The target is an excisionase-family DNA binding domain-containing protein from Clostridium frigidicarnis.

Target sequence: MELQANRIYTVEETAEILSIRRETLLKLIYAKNLEASKLGRLWRIRGSNIDRFLDNTSNINKDDNNEKKSNVECEFDFNS

Starting minibinder: QLHMSRRNRRFLRRIRGFIKRIARRHGRRSAILVIELMAVSPNPDEAQDAAADKLEDYGERDAFEAYIRRLQ

Predicted starting complex, target first:
């Protein structure tokens, strides 16, 4: 992982660095858990913000792995 | 588990017609992602901004903003 604190990363680069899907990363950004800014359609994530996010996540005591099956399509009634 | 606040749920209900349009034109997955980004937003103002930002990727920001103006 070759993060440079002052470099600006894209959503695609940041997702790869964090080993998560693009959609998961977008959720973190819009939840305000990861600081980023958008210029047009391009997300700009500063490397120091990625570092801070990683530091916070690694300090959390987790030994849970799990895959939660989410039925998001059932939460919104597209038929009414 | 993705839980939506009561205020964000109310806002989603007000824009249900537009969300259904997105599902028709861009597929159900596109509409679900917009809903998910609204759901994780802290409040309805941020949820509206998140929806508008994502809808720009589908070419639907202007239509969404026009729809919002007509609600008021």
């Amino acid at each position: 992982m070759e993060l440079q604190a002052n470099r600006i990363y894209t959503v695609e680069e940041t997702a790869e660095i964090l080993s998560i899907r693009r959609e998961t990363l977008l959720k973190l950004i819009y939840a305000k858990n990861l600081e980023a800014s958008k210029l047009g359609r391009l997300w700009r994530i500063r490397g120091s913000n990625i570092d801070r996010f990683l530091d916070n996540t690694s300090n959390i005591n987790k030994d849970d792995n799990n895959e939660k099956k989410s039925n998001v399509e059932c939460e919104f009634d597209f038929n009414s | 588990q993705l839980h939506m606040s009561r205020r964000n749920r109310r806002f989603l209900r007000r824009i249900r017609g537009f969300i259904k349009r997105i599902a028709r034109r861009h597929g159900r997955r596109s509409a679900i992602l917009v809903i998910e980004l609204m759901a994780v937003s802290p409040n309805p103002d941020e949820a509206q901004d998140a929806a508008a930002d994502k809808l720009e990727d589908y070419g639907e920001r202007d239509a969404f903003e026009a729809y919002i103006r007509r609600l008021q």

Every structure here is computed, and each effect reflects how a predicted interface is rated rather than any measurement.

## Design 1: position 28

Changing the binder's Arg28 to Ser is predicted to be neutral. In helix 2, Arg28 lies against target Phe78, while the short serine finds no lasting partner. That contact appears dispensable, though new ones between binder helix 3 and target Tyr30 and Trp43 may compensate. The starting design remains the reference, the best so far and the base for the next change.

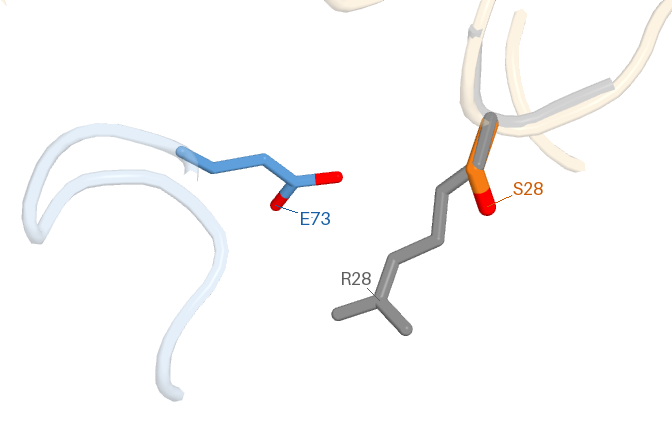
Arg28 to Ser near target Glu73, with the old side chain gray, the new one orange and the target residue blue. In every panel, a dashed line is a polar contact in that particular model; only those that persist from model to model count as bonds in the text.

## Design 2: position 57

With binder Asp57 changed to Phe, the modelled interaction gets weaker. The helix 3 aspartate only grazes target Lys38 and Arg41, yet the variant cannot be placed reliably. A negative charge probably suits this basic neighborhood better than an aromatic ring does. Asp57 stays.

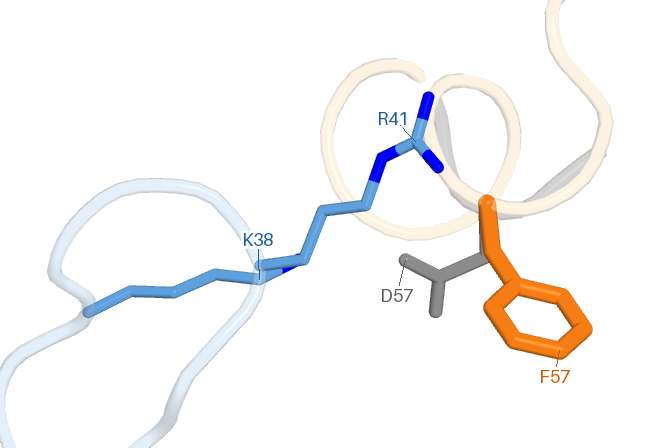
Asp57 to Phe, overlaid on the earlier pose, with target Lys38 and Arg41.

## Design 3: positions 11 and 32

Together, Phe11 to Leu and Ile32 to Leu in the binder are predicted to stabilize the complex. Position 11, in helix 1, has no persistent target contact before or after. In helix 2, Leu32 keeps isoleucine's hydrophobic contact with target Phe78 but loses the one with Glu73.

Around target Tyr30, binder Glu46 and Asp49 gain contacts while Val40 and Asp53 lose some. The binder may sit a little differently, but neither change can be credited alone. This design becomes the reference.

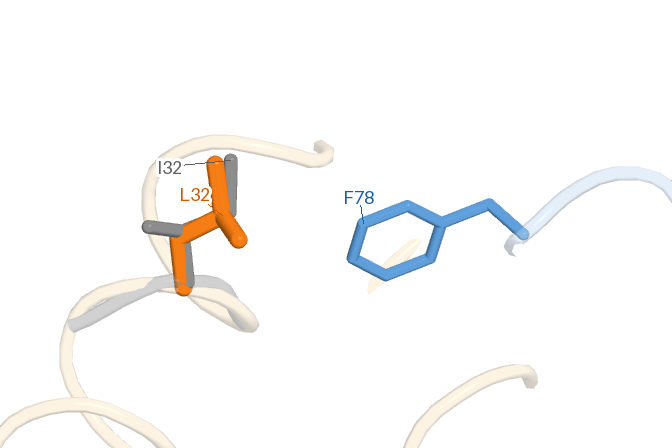
Ile32 to Leu beside target Phe78, with the old binder overlaid on the new pose.

## Design 4: positions 28 and 65

Pairing binder Arg28 to His with Glu65 to Leu is predicted to be strongly deleterious. In the reference, Arg28 rests on target Phe78, and Glu65 in helix 4 forms a salt bridge with target Arg41. The variant has no dependable pose. Since serine is tolerated at 28, the lost salt bridge is the likelier cause, although histidine may bring its own problems. Both changes are dropped.

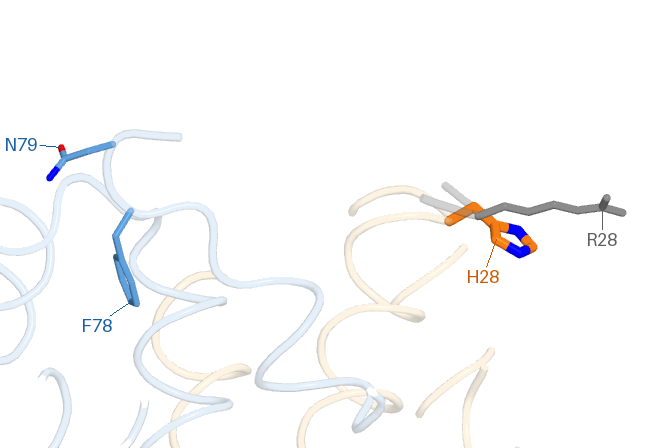
Arg28 to His with target Phe78 and Asn79.

## Design 5: positions 2 and 42

The binder's Leu2 to Gln and Pro42 to Val are jointly predicted to destabilize the complex. Both lie in loops. Leu2 leans on target Cys74, whereas glutamine only brushes Asn71 and Glu75. Val42 keeps proline's contact with target Lys32 and adds Ala31. Losing a hydrophobic contact or proline's rigidity could explain the result, and the reference is unchanged.

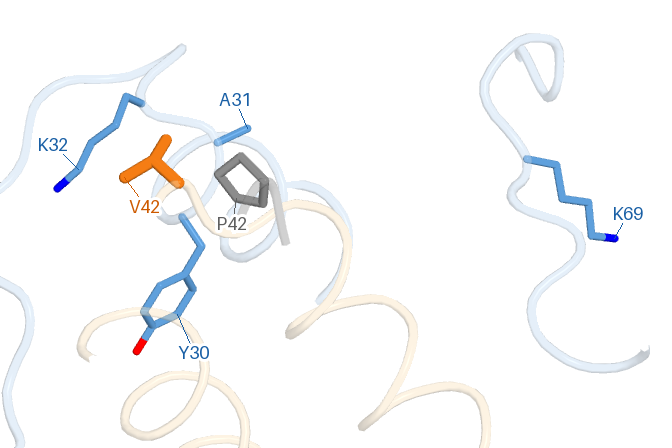
Pro42 to Val with target Tyr30, Ala31, Lys32 and Lys69.

## Design 6: position 33

Binder Leu33 to Asn is predicted to be beneficial. In the reference this helix 2 leucine has no consistent partner, but asparagine settles against target Glu23. A polar amide plausibly makes a better neighbor for that carboxylate. Binder Leu37 also gains contact with target Tyr30, though binder Glu36 moves near the like charge of Glu23. Asn33 is carried into the new reference.

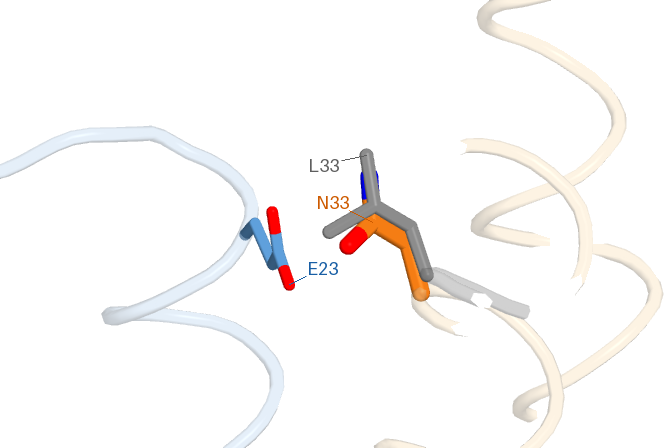
Leu33 to Asn beside target Glu23.

## Design 7: position 37

The modelled interaction gets much weaker when binder Leu37 becomes Ala. From helix 2, leucine fits against Leu26, Lys27 and Tyr30 on a target helix. With alanine, no reliable arrangement emerges. A methyl group is probably too small to fill this hydrophobic site, and Leu37 is retained.

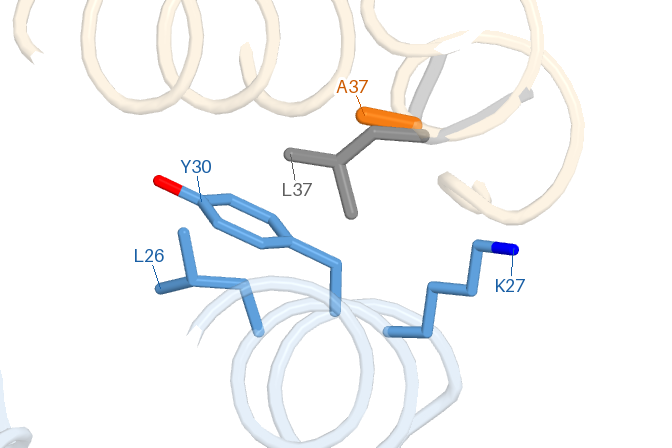
Leu37 to Ala, overlaid on the earlier pose, with target Leu26, Lys27 and Tyr30.

## Design 8: positions 1 and 9

Combining binder Gln1 to Leu with Arg9 to Thr is predicted to be deleterious. The terminal residue only skims the target loop around Cys74 in either form. In helix 1, Arg9 has no stable partner and threonine just reaches Cys74. Binder Asp53 loses a backbone hydrogen bond to target Arg22, but the marginal contacts at the changed sites offer no clear explanation. Neither change is kept.

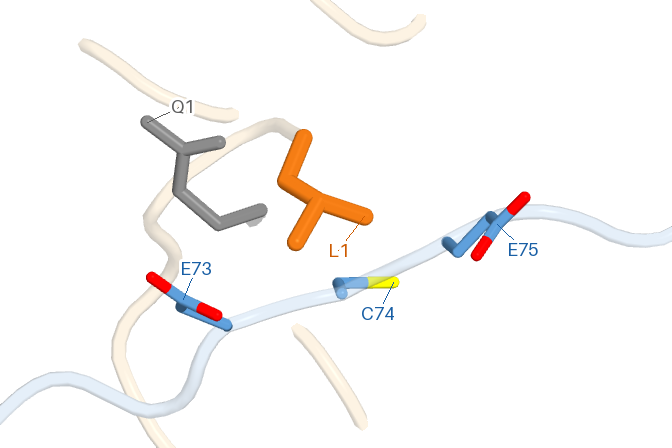
Gln1 to Leu near target Glu73, Cys74 and Glu75, with the old binder overlaid on the new pose.

## Design 9: position 57

Binder Asp57 to Ser is predicted to destabilize the complex severely. In the current reference, Asp57 forms a salt bridge with target Arg22, which the uncharged serine hardly reaches. The binder also loses the Asp53 backbone hydrogen bond to Arg22 and the Lys54 packing against target Glu23. With both a large and a small replacement faring poorly, the negative charge seems to be what matters. Asp57 stays.

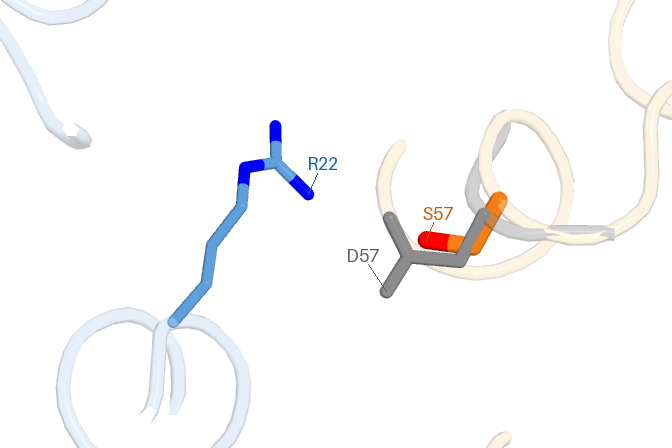
Asp57 to Ser beside target Arg22.

## Design 10: position 53

For binder Asp53 to Val, the predicted effect is strongly deleterious. This helix 3 aspartate rests on target Tyr30, hydrogen bonds to Tyr30 and Trp43, forms a salt bridge with Lys38, and makes a backbone hydrogen bond to Arg22. Valine's side chain offers neither charge nor hydrogen bonding, which probably explains why the variant has no trustworthy pose. The reference stands.

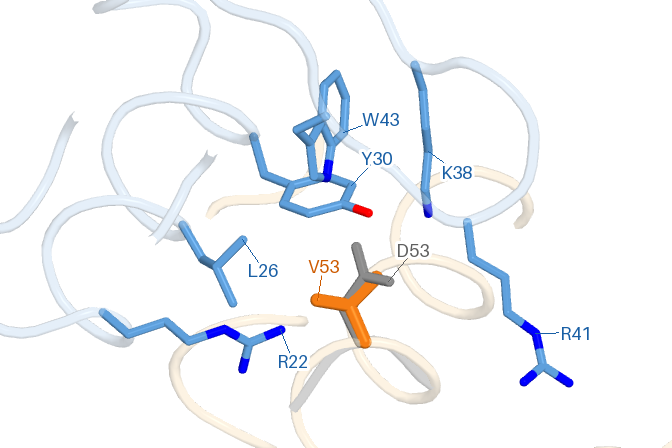
Asp53 to Val, overlaid on the earlier pose, with target Arg22, Leu26, Tyr30, Lys38, Arg41 and Trp43.

## Design 11: positions 36 and 65

Changing binder Glu36 to Ser and Glu65 to Arg makes the modelled interaction far weaker. Glu36, in helix 2, pairs with target Lys27 despite the nearby Glu23, and Glu65 pairs with target Arg41. The variant's placement is uncertain, but neither replacement can make those salt bridges, and arginine could repel Arg41. The two effects cannot be separated, and both glutamates remain.

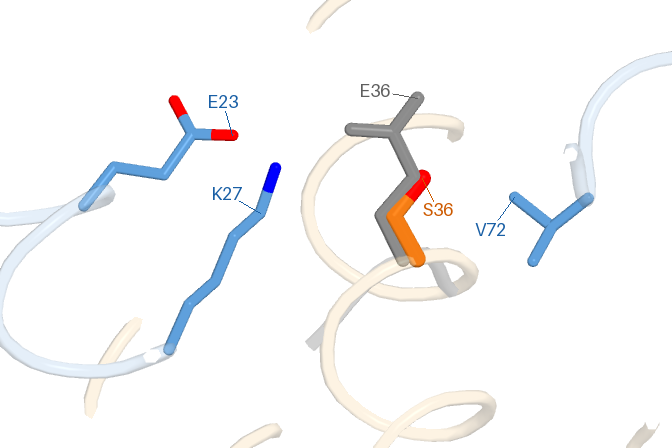
Glu36 to Ser, overlaid on the earlier pose, with target Glu23, Lys27 and Val72.

## Design 12: positions 9 and 57

Binder Arg9 to Tyr together with Asp57 to Ser is predicted to destabilize the complex greatly. Arg9 has no regular contact to lose, while Asp57 has its salt bridge to target Arg22. No convincing pose results. Serine at 57 is already very costly alone, so this says little about tyrosine except that it provides no rescue. The pair is discarded.

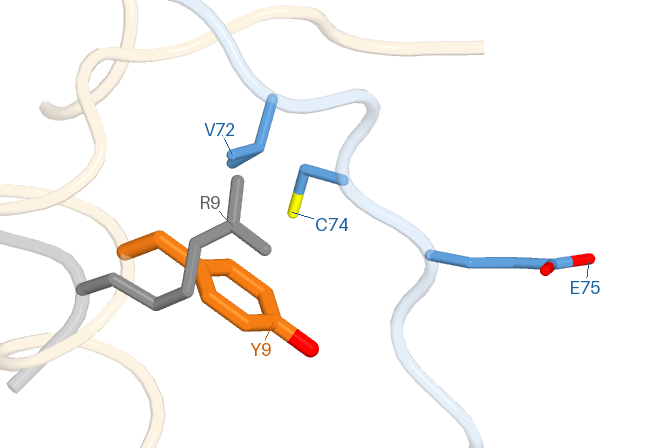
Arg9 to Tyr with target Val72, Cys74 and Glu75.

## Design 13: positions 1 and 53

With Gln1 to Thr and Asp53 to Glu in the binder, the modelled interaction gets much weaker. Threonine gives up glutamine's faint contact with the target loop. Glu53 forms salt bridges with target Arg22 and Lys38, but lacks aspartate's hydrogen bonds and its packing against Tyr30. Binder Asn33 and Lys54 also lose packing with target Glu23.

Glutamate keeps the charge but is one carbon longer, which probably spoils the fit, although a contribution from Thr1 is not excluded. The reference is kept.

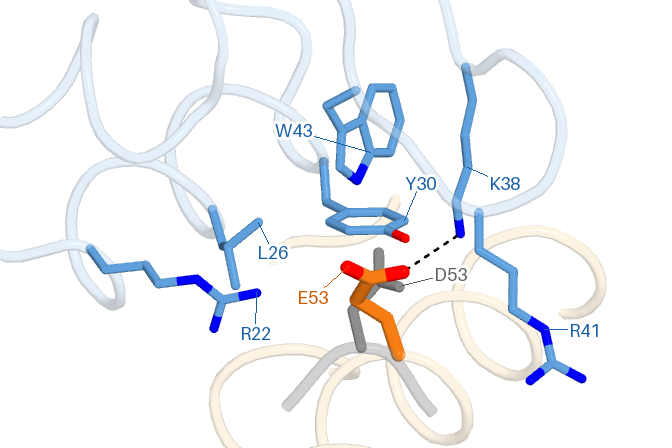
Asp53 to Glu among target Arg22, Leu26, Tyr30, Lys38, Arg41 and Trp43.

## Design 14: position 1

On its own, binder Gln1 to Ser is predicted to be neutral. Serine sits against target Glu73, in place of glutamine's glancing contacts with Asn71, Cys74 and Glu75. Binder Lys20 meanwhile loses contacts with target Phe76 and Ser80. Either these shifts cancel or they matter little, and Gln1 stays.

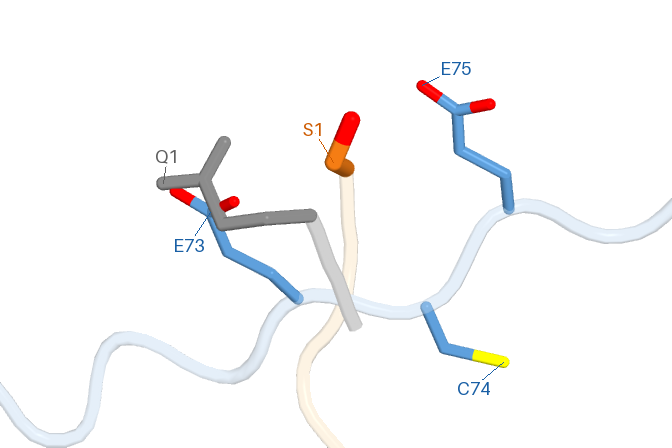
Gln1 to Ser near target Glu73, Cys74 and Glu75, with the old binder overlaid on the new pose.

## Design 15: positions 46 and 53

Swapping binder Glu46 to Asp and Asp53 to Glu is predicted to be highly deleterious. In the reference, Glu46 in helix 3 touches target Tyr30 and forms a salt bridge with Lys32, while Asp53 engages Tyr30, Lys38 and Trp43. The variant cannot be positioned with confidence even though both charges survive. Side-chain length is the likely issue, with suspicion falling again on Glu53, though Asp46 may also fall short of Lys32. Neither is adopted.

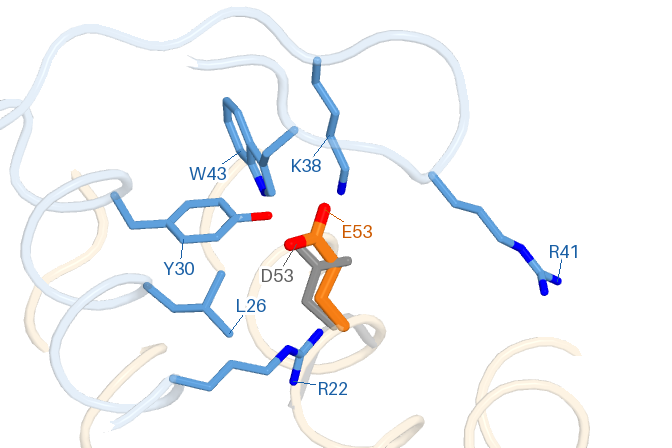
Asp53 to Glu, overlaid on the earlier pose, with target Arg22, Leu26, Tyr30, Lys38, Arg41 and Trp43.

## Design 16: position 54

When binder Lys54 becomes Ile, the modelled interaction gets much stronger. The helix 3 lysine lies against target Glu23 and forms a salt bridge with it. Isoleucine keeps only the packing. Binder Asp57 now also packs against target Arg22, though near the like charge of Glu23, and binder Val40 regains target Ala31. Binder Asn33 loses its Glu23 contact.

An exposed salt bridge is often worth little, and removing a positive charge near Arg22 may let the helix seat better. This design is the new reference.

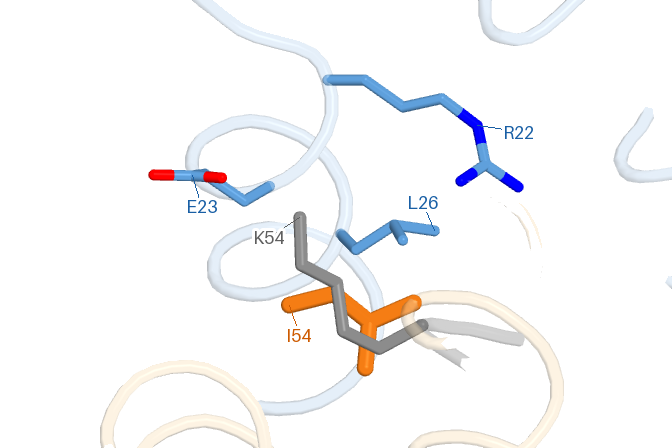
Lys54 to Ile with target Arg22, Glu23 and Leu26.

## Design 17: position 9

Binder Arg9 to Gln is predicted to be neutral. Arginine now grazes target Cys74, while glutamine rests against both Val72 and Cys74. The added contact brings no evident gain, suggesting that this position is peripheral. Arg9 stays.

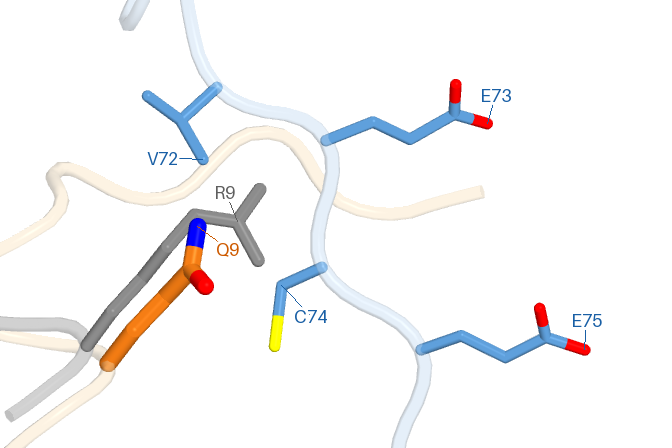
Arg9 to Gln with target Val72, Glu73, Cys74 and Glu75.

## The final design

Design 16 is the best overall, with a confidently modelled interface and a predicted interaction much stronger than at the start. It carries Phe11 to Leu, Ile32 to Leu, Leu33 to Asn and Lys54 to Ile.

Final sequence: QLHMSRRNRRLLRRIRGFIKRIARRHGRRSALNVIELMAVSPNPDEAQDAAADILEDYGERDAFEAYIRRLQ

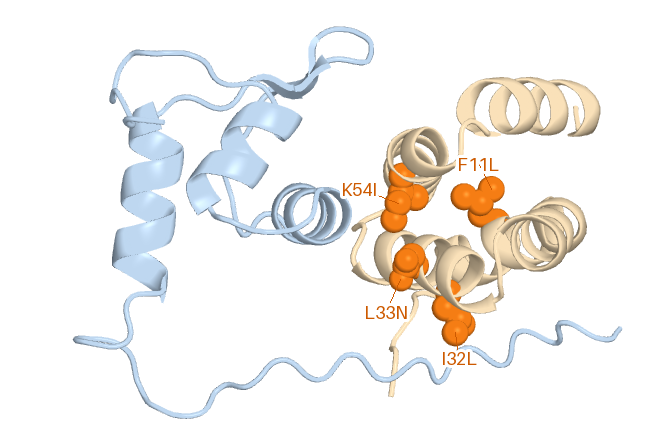
The final complex, with the target pale blue, the binder pale orange and the side chains that differ from the start as orange spheres.

## What the predictions favor

The predictions favor a binder with hydrophobic packing beside well-placed acids. Binder position 37 needs a substantial nonpolar side chain, such as leucine, against target Leu26, Lys27 and Tyr30. Aspartate suits position 53, where it engages target Tyr30, Lys38 and Trp43, and position 57, opposite target Arg22. Binder glutamates at 36, 46 and 65 pair with target Lys27, Lys32 and Arg41 respectively and seem worth keeping, although none is changed alone. Near target Glu23, uncharged isoleucine is favored over lysine at 54, and asparagine over leucine at 33.

Target Phe76 and Phe78 are covered by binder helices 1 and 2, including Leu12, Ile19, Ala23, Ala31, Leu32 and Ile35, though this patch is largely untested. Binder positions 1, 9 and 28 each accept a polar replacement without predicted gain.

The changes to avoid are shrinking Leu37, removing the charge of Asp53 or Asp57, and probably lengthening Asp53 to glutamate.